Side-chain changes in a nanobody against an armadillo repeat protein

The target is an armadillo repeat-containing protein from Percomorphaceae fish, or possibly one domain of it: MNTGSDAKLKKPEMWRKGSSEGSDRFEYLQTLVTEFQDTDSEEAKEQVLANLANFAYDPKNMEYLRELQVTDLFLDMLTEENDNFVEFGMGGLCNLSMDPECRDIILQSNGISLVTNCLSSQREETVLSAITTLMNLTTPSSRSEITVPAILQCMLRFSLSESPRLRNLAAVFLQDCCTEEQVARAEQQMQGQQTAVGIPLPKD

The starting nanobody is: QVQLVESGGALVQPGGSLRLSCAASGFTSPNVVLRWYRQAPGKEREWVAGMLSLTGETSYEDSVKGRFTISRDDARNTVYLQMNSLKPEDTAVYYCNVGTGDKYWGQGTQVTVSS

Folding the sequences together gives this model.
Amino acid sequence: MNTGSDAKLKKPEMWRKGSSEGSDRFEYLQTLVTEFQDTDSEEAKEQVLANLANFAYDPKNMEYLRELQVTDLFLDMLTEENDNFVEFGMGGLCNLSMDPECRDIILQSNGISLVTNCLSSQREETVLSAITTLMNLTTPSSRSEITVPAILQCMLRFSLSESPRLRNLAAVFLQDCCTEEQVARAEQQMQGQQTAVGIPLPKD
Amino acid sequence: QVQLVESGGALVQPGGSLRLSCAASGFTSPNVVLRWYRQAPGKEREWVAGMLSLTGETSYEDSVKGRFTISRDDARNTVYLQMNSLKPEDTAVYYCNVGTGDKYWGQGTQVTVSS
């Protein structure tokens, strides 16, 4: 007898229990992932992504989210046209990147490149999440891929931002992830690109 | 040892001008980001101006735009803040900061704008 029709029934009512117990929490998160995959509603997808990103804030959920491949889901959101998808995905990755195993998944999945592209977002929250994620992804083995001139030049420009949040976070990145020599070299490359005829631009 | 020494603070009338100096010494590598902050009584320290040392790109807090100018003297390793059209609201202790973060601070220099 085929019982596959049970998969089409209403969601389990385990939500109303409010429990954070192990198997109840995993099943609830699995229901959220399934809803994202099944719904045609863009607004419902946005709400599910926001909820998943919030659950990624709590370290107790990290094993469940890894097993449900939520890290990969958030990475997929970074190239979407919907700015809410990108923001919630980037925020979710920022939260997951605090966990060493999720961090390794992100690093192995071309995550540095995908997160770096979010630095050009028009949304400050997305940019802040991207900067924080790059800092969390910085390990002895990944540092050379992160502290490249293009990223450091973005951080130098952000360090002059009129936004206090963006300015301060970029300053922390430059202080904690980079050597002074790397930062100086990145600025020298910016200066070389500013002159078309080899004459330095006036500084004042 | 790393040292930052601010100077040039004074009592001045509204509409007046001052130039603050920040002498930096003891650094082993170029200082890339140059910044000025200020702290008024009872307030948090706030950013005033910043500059990239090589490109010369600058940015200012809204309330000082057009009145204040950050600059540097490469030969003396000194950062300046030229302050024009001073207002009573500019009264504060002014601090410079150099480097890639907020690691090194000087003692500050007092600016008082009063009739």

The site is mostly helical and runs from target L156 to Q194. Numbering is sequential along each chain rather than following an antibody scheme, and every residue named above 150 belongs to the target. At the start, the binder's CDR1 meets E180, V183 and A184, its CDR2 spans L156, L160 and the area around E187, and its CDR3 reaches L174 and Q175. Framework residues lie against R167 and E162.

All structures and effects here are computed predictions, and none has been measured. Each step modifies the incumbent, the best design up to that point.

The first step, T100I in CDR3, makes predicted binding stronger. Threonine packs against target L174 and V183, and isoleucine keeps both while extending to Q175 and E180. Trading a hydroxyl for more hydrocarbon probably covers this partly nonpolar patch better. I100 is carried forward.

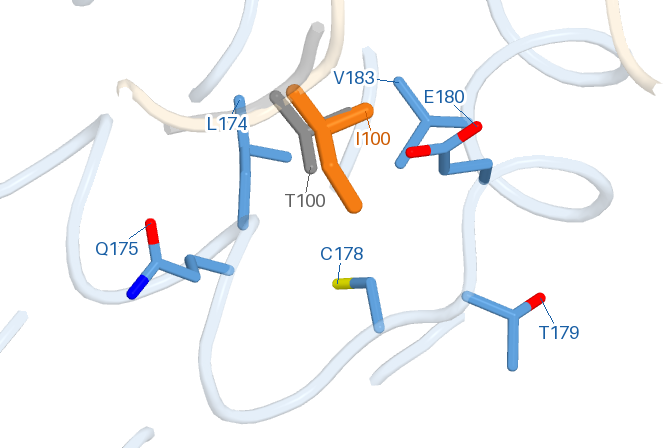
T100I beside target L174, Q175, E180 and V183, with the old side chain gray, the new one orange and target residues blue. Each close-up shows one of several predicted models, with close polar atoms joined by dashes; some don't hold up in repeat predictions, and the text doesn't count them.

With T58V+S59F in CDR2, the design underperforms badly in silico. T58 only grazes target L160, whereas S59 packs against it and hydrogen-bonds to its backbone. The variant has no reliable pose. Phenylalanine adds bulk and removes the hydroxyl, a plausible cause, but the substitutions cannot be separated. Both are dropped.

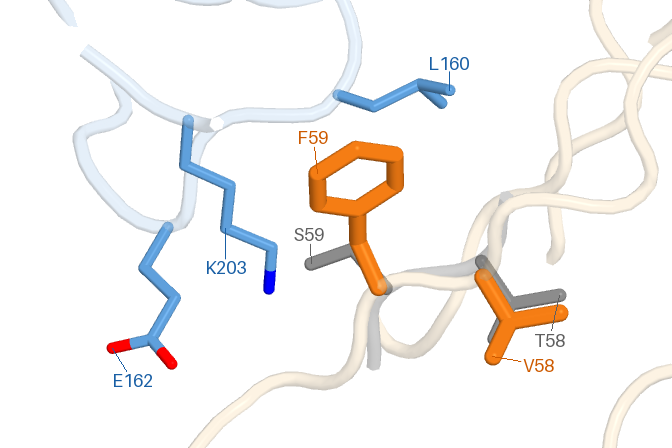
T58V+S59F near target L160 and E162.

S59T alone has a strongly negative predicted effect. Threonine retains the hydrogen bond and packing with target L160, while binder E57 loses L160 and binder L52 gains M190. The extra methyl may nudge the loop, though these contacts hardly explain so large a drop. Serine stays.

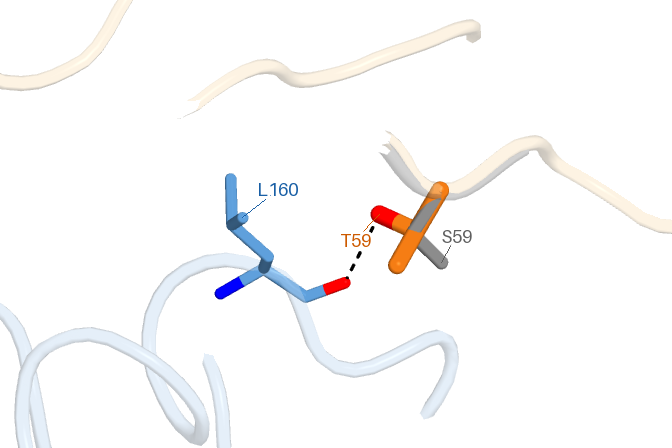
S59T at target L160, with the old binder laid onto the new pose.

Next, V33E+L52I leaves predicted binding much weaker. V33 in CDR1 sits at the margin of target L156 and S159, and L52 in CDR2 rests on L156 and L160. The model cannot place the variant with confidence. A charge beside these leucines could be costly, as could moving the branch point at 52, and neither substitution is kept.

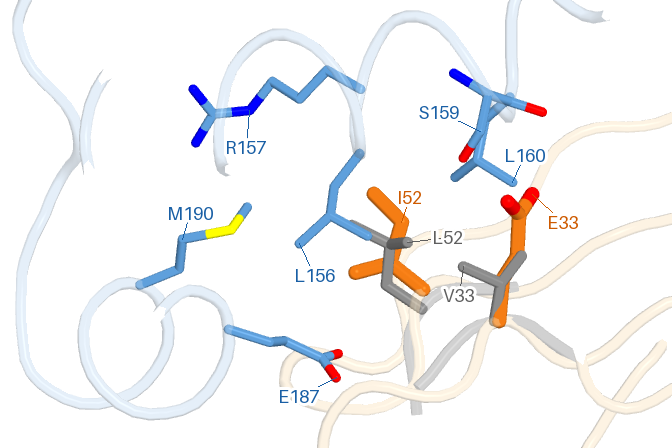
V33E+L52I near target L156, S159 and L160, with the variant laid onto the earlier pose.

The CDR2 pair T55Y+E57W falls far short of the incumbent in silico. Y55 preserves the backbone hydrogen bond to target E187 and the packing on E187 and M190, exchanging Q191 for Q194. W57 adds R157 to glutamate's contact with L160. The contacts show no clear fault, although two large rings may be hard to accommodate together. The pair is discarded.

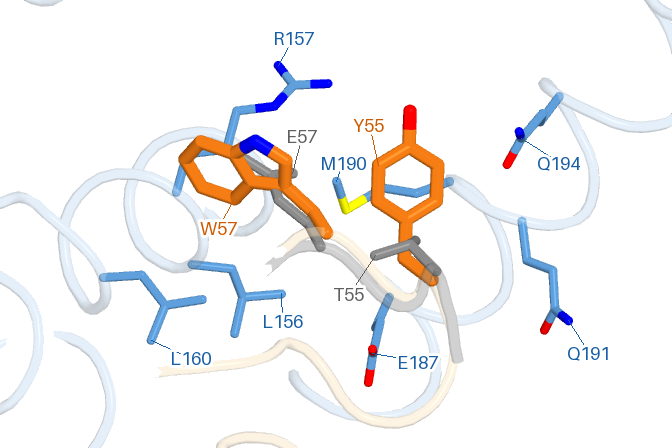
T55Y+E57W among target R157, L160, E187, M190 and Q194.

I100R leaves predicted binding about the same. Arginine keeps isoleucine's packing partners, adds target T179, hydrogen-bonds to the backbone of L174, Q175 and C178, and forms a salt bridge with E180. The cost of taking a charged group out of water may cancel these gains. I100 remains.

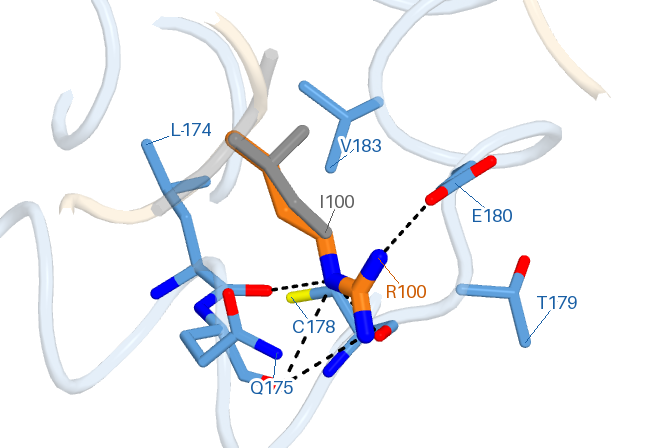
I100R beside target L174, Q175, C178, T179, E180 and V183.

For L54H+G101Y, the predicted effect is large and negative. In CDR2, histidine repeats leucine's backbone hydrogen bond to target E187 and its packing on E187 and Q188. In CDR3, tyrosine packs on Q175, which glycine scarcely reaches. The contacts do not account for the loss; the loop may need glycine's flexibility, but that is not tested alone. The incumbent stands.

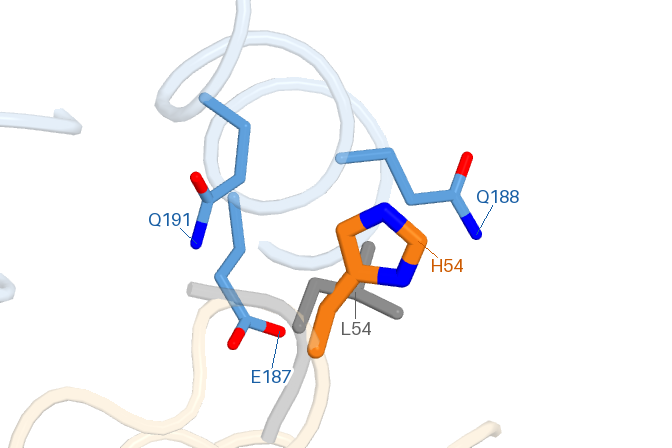
L54H next to target E187, Q188 and Q191.

On its own, L52H makes predicted binding much weaker. Leucine's packing against target L156 and L160 gives way to an uncertain pose. A flat, polar ring is probably a poor partner for those aliphatic side chains, and L52 is retained.

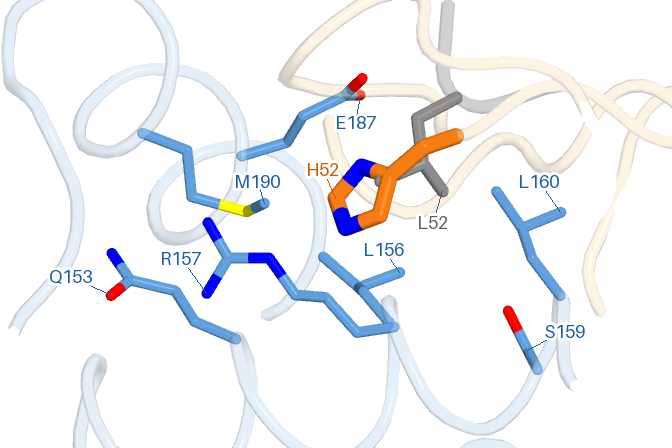
L52H near target L156 and L160, with the variant laid onto the earlier pose.

G50F+S53G, both in CDR2, underperforms by a wide margin in silico. G50 lies just within reach of target L160, and S53 makes a backbone hydrogen bond to E187. No dependable pose emerges. Phenylalanine may not fit where there was no side chain, or the new glycine may loosen the loop. Neither goes forward.

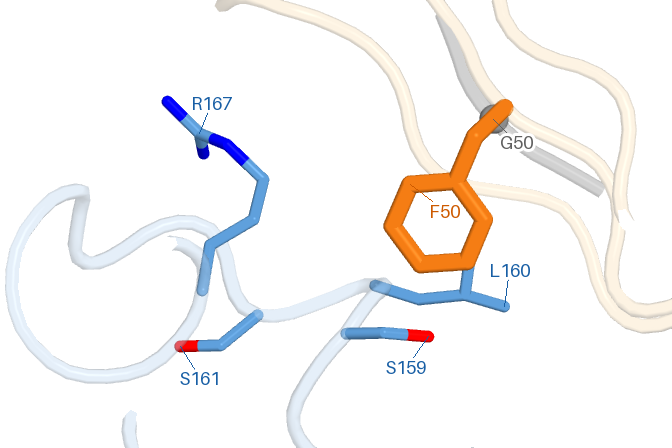
G50F near target S159, L160, S161 and R167, with the variant laid onto the earlier pose.

The predicted effect of L52Y is sharply negative. Replacing the leucine that contacts target L156 and L160 again leaves the binder without a trustworthy placement. Tyrosine is both larger and more polar, and either property could spoil the fit. It is rejected.

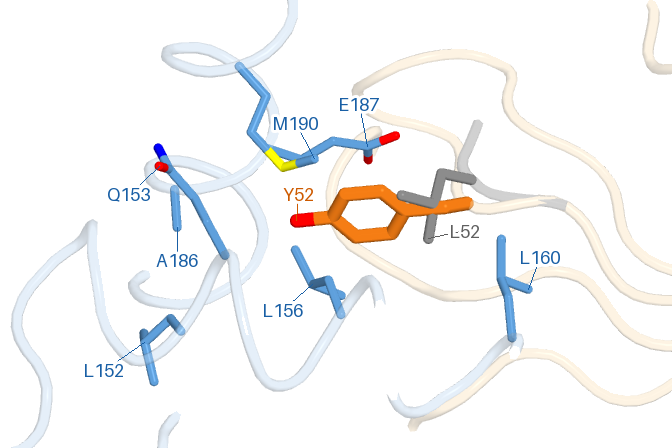
L52Y near target L156, L160 and M190, with the variant laid onto the earlier pose.

Predicted binding is also far weaker with L52F+T58V. The original residues both face target L160, with L52 also on L156, and the variant's pose is unresolved. Phenylalanine is nonpolar, which suggests that shape matters at 52 as well as polarity, though T58V confounds the comparison. The incumbent is unchanged.

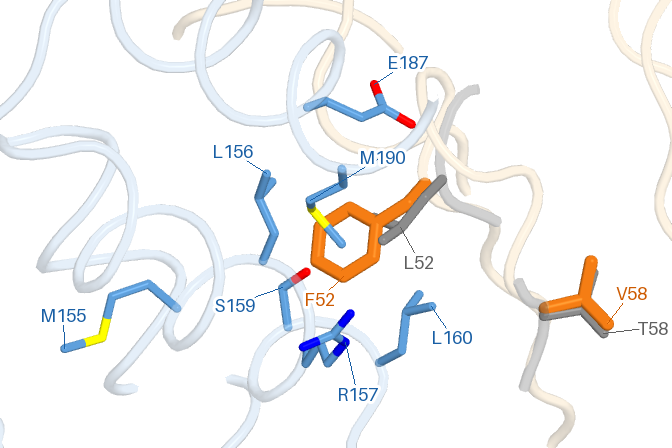
L52F+T58V around target L156 and L160, with the variant laid onto the earlier pose.

E57M+D102L outperforms the incumbent in silico. In CDR2, methionine packs on target L160 as glutamate did, but with a flexible, uncharged chain. In CDR3, D102 only brushes Q175, whereas leucine packs on A171 and makes a backbone hydrogen bond to Q175. Binder T55 also gains a hydrogen bond to E187. Removing acids from beside nonpolar surface plausibly helps, though the credit cannot be divided. Both substitutions join I100 in the new incumbent.

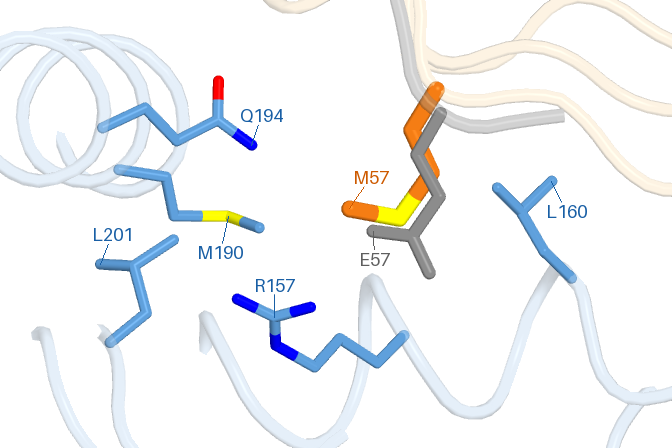
E57M near target R157, L160 and M190.

T55G has an essentially neutral predicted effect. Threonine hydrogen-bonds to target E187 and packs on E187, M190 and Q191, nearly all of which glycine gives up. Meanwhile binder S53 gains a hydrogen bond to E187, L52 reaches M190 and V32 packs on L156, so neighbors may compensate. T55 is kept.

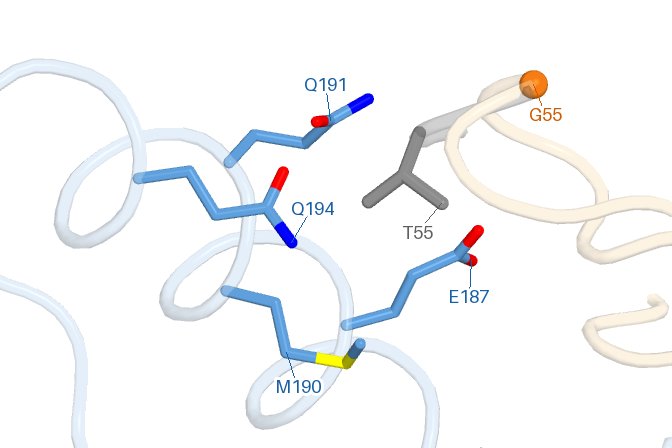
T55G beside target E187, M190 and Q191.

Applied to this newer incumbent, L52H makes predicted binding weaker. This time there is a pose: histidine packs on target L156 and L160 like leucine, and adds hydrogen bonds to S159 and the L156 backbone. However, binder M57 loses L160 and T55 loses a hydrogen bond to E187. The ring seems to fit at its neighbors' expense, so leucine stays.

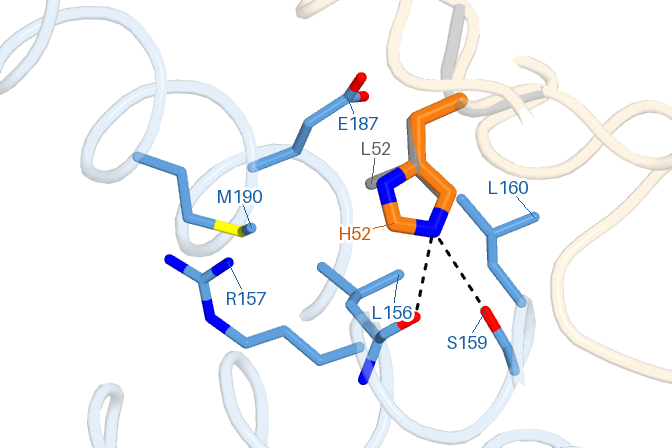
L52H among target L156, S159 and L160.

S29A+S59P underperforms heavily in silico. S29 in CDR1 packs on target E180, S59 holds L160, and the variant cannot be positioned reliably. Proline removes the hydroxyl and constrains the backbone. The result fits a need for serine at 59, although S29A may contribute. Both are left behind.

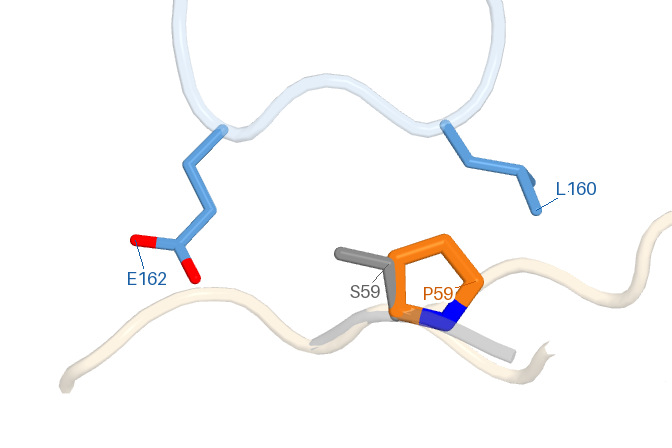
S59P near target L160 and E162, with the variant laid onto the earlier pose.

With L54R, predicted binding is little changed. Arginine reproduces leucine's backbone hydrogen bonds to target E187 and Q191 and its packing on E187 and Q188, without forming a salt bridge. Main-chain bonds do not require a particular side chain, which may explain the tie. L54 remains.

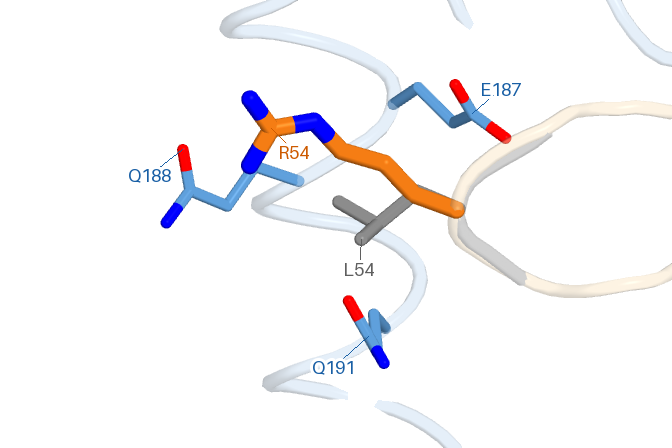
L54R next to target E187, Q188 and Q191.

The best design overall is E57M+T100I+D102L, which has a confidently modelled interface and far outperforms the start in silico: QVQLVESGGALVQPGGSLRLSCAASGFTSPNVVLRWYRQAPGKEREWVAGMLSLTGMTSYEDSVKGRFTISRDDARNTVYLQMNSLKPEDTAVYYCNVGIGLKYWGQGTQVTVSS

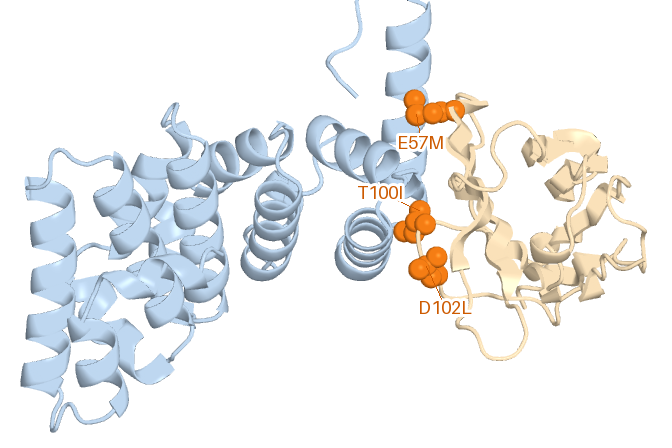
The final complex, with the target pale blue, the binder pale orange and side chains that differ from the start as orange spheres.

The predictions favor a binder that covers this target's nonpolar patches with aliphatic side chains. Around target L156 and L160, they favor leucine at binder position 52 and serine at 59, where even threonine is costly. Against L174 and V183, position 100 does better with isoleucine than threonine, and arginine does about as well as isoleucine. Methionine at 57 and leucine at 102 are favored as a pair over the original acids, facing L160 and A171.

The backbone of binder residues 53 to 55 holds target E187, with some latitude in side chains: arginine at 54 and glycine at 55 are each tolerated. Binder V32 against V183 and A184, W47 against R167 and the K65 salt bridge to E162 complete the modelled interface, but their substitution is untested. The predictions argue against rings at 52 and against replacing S59. They also suggest caution with aromatics at 50, 54, 55, 57 and 101 or a charge at 33, though that evidence comes only from paired substitutions.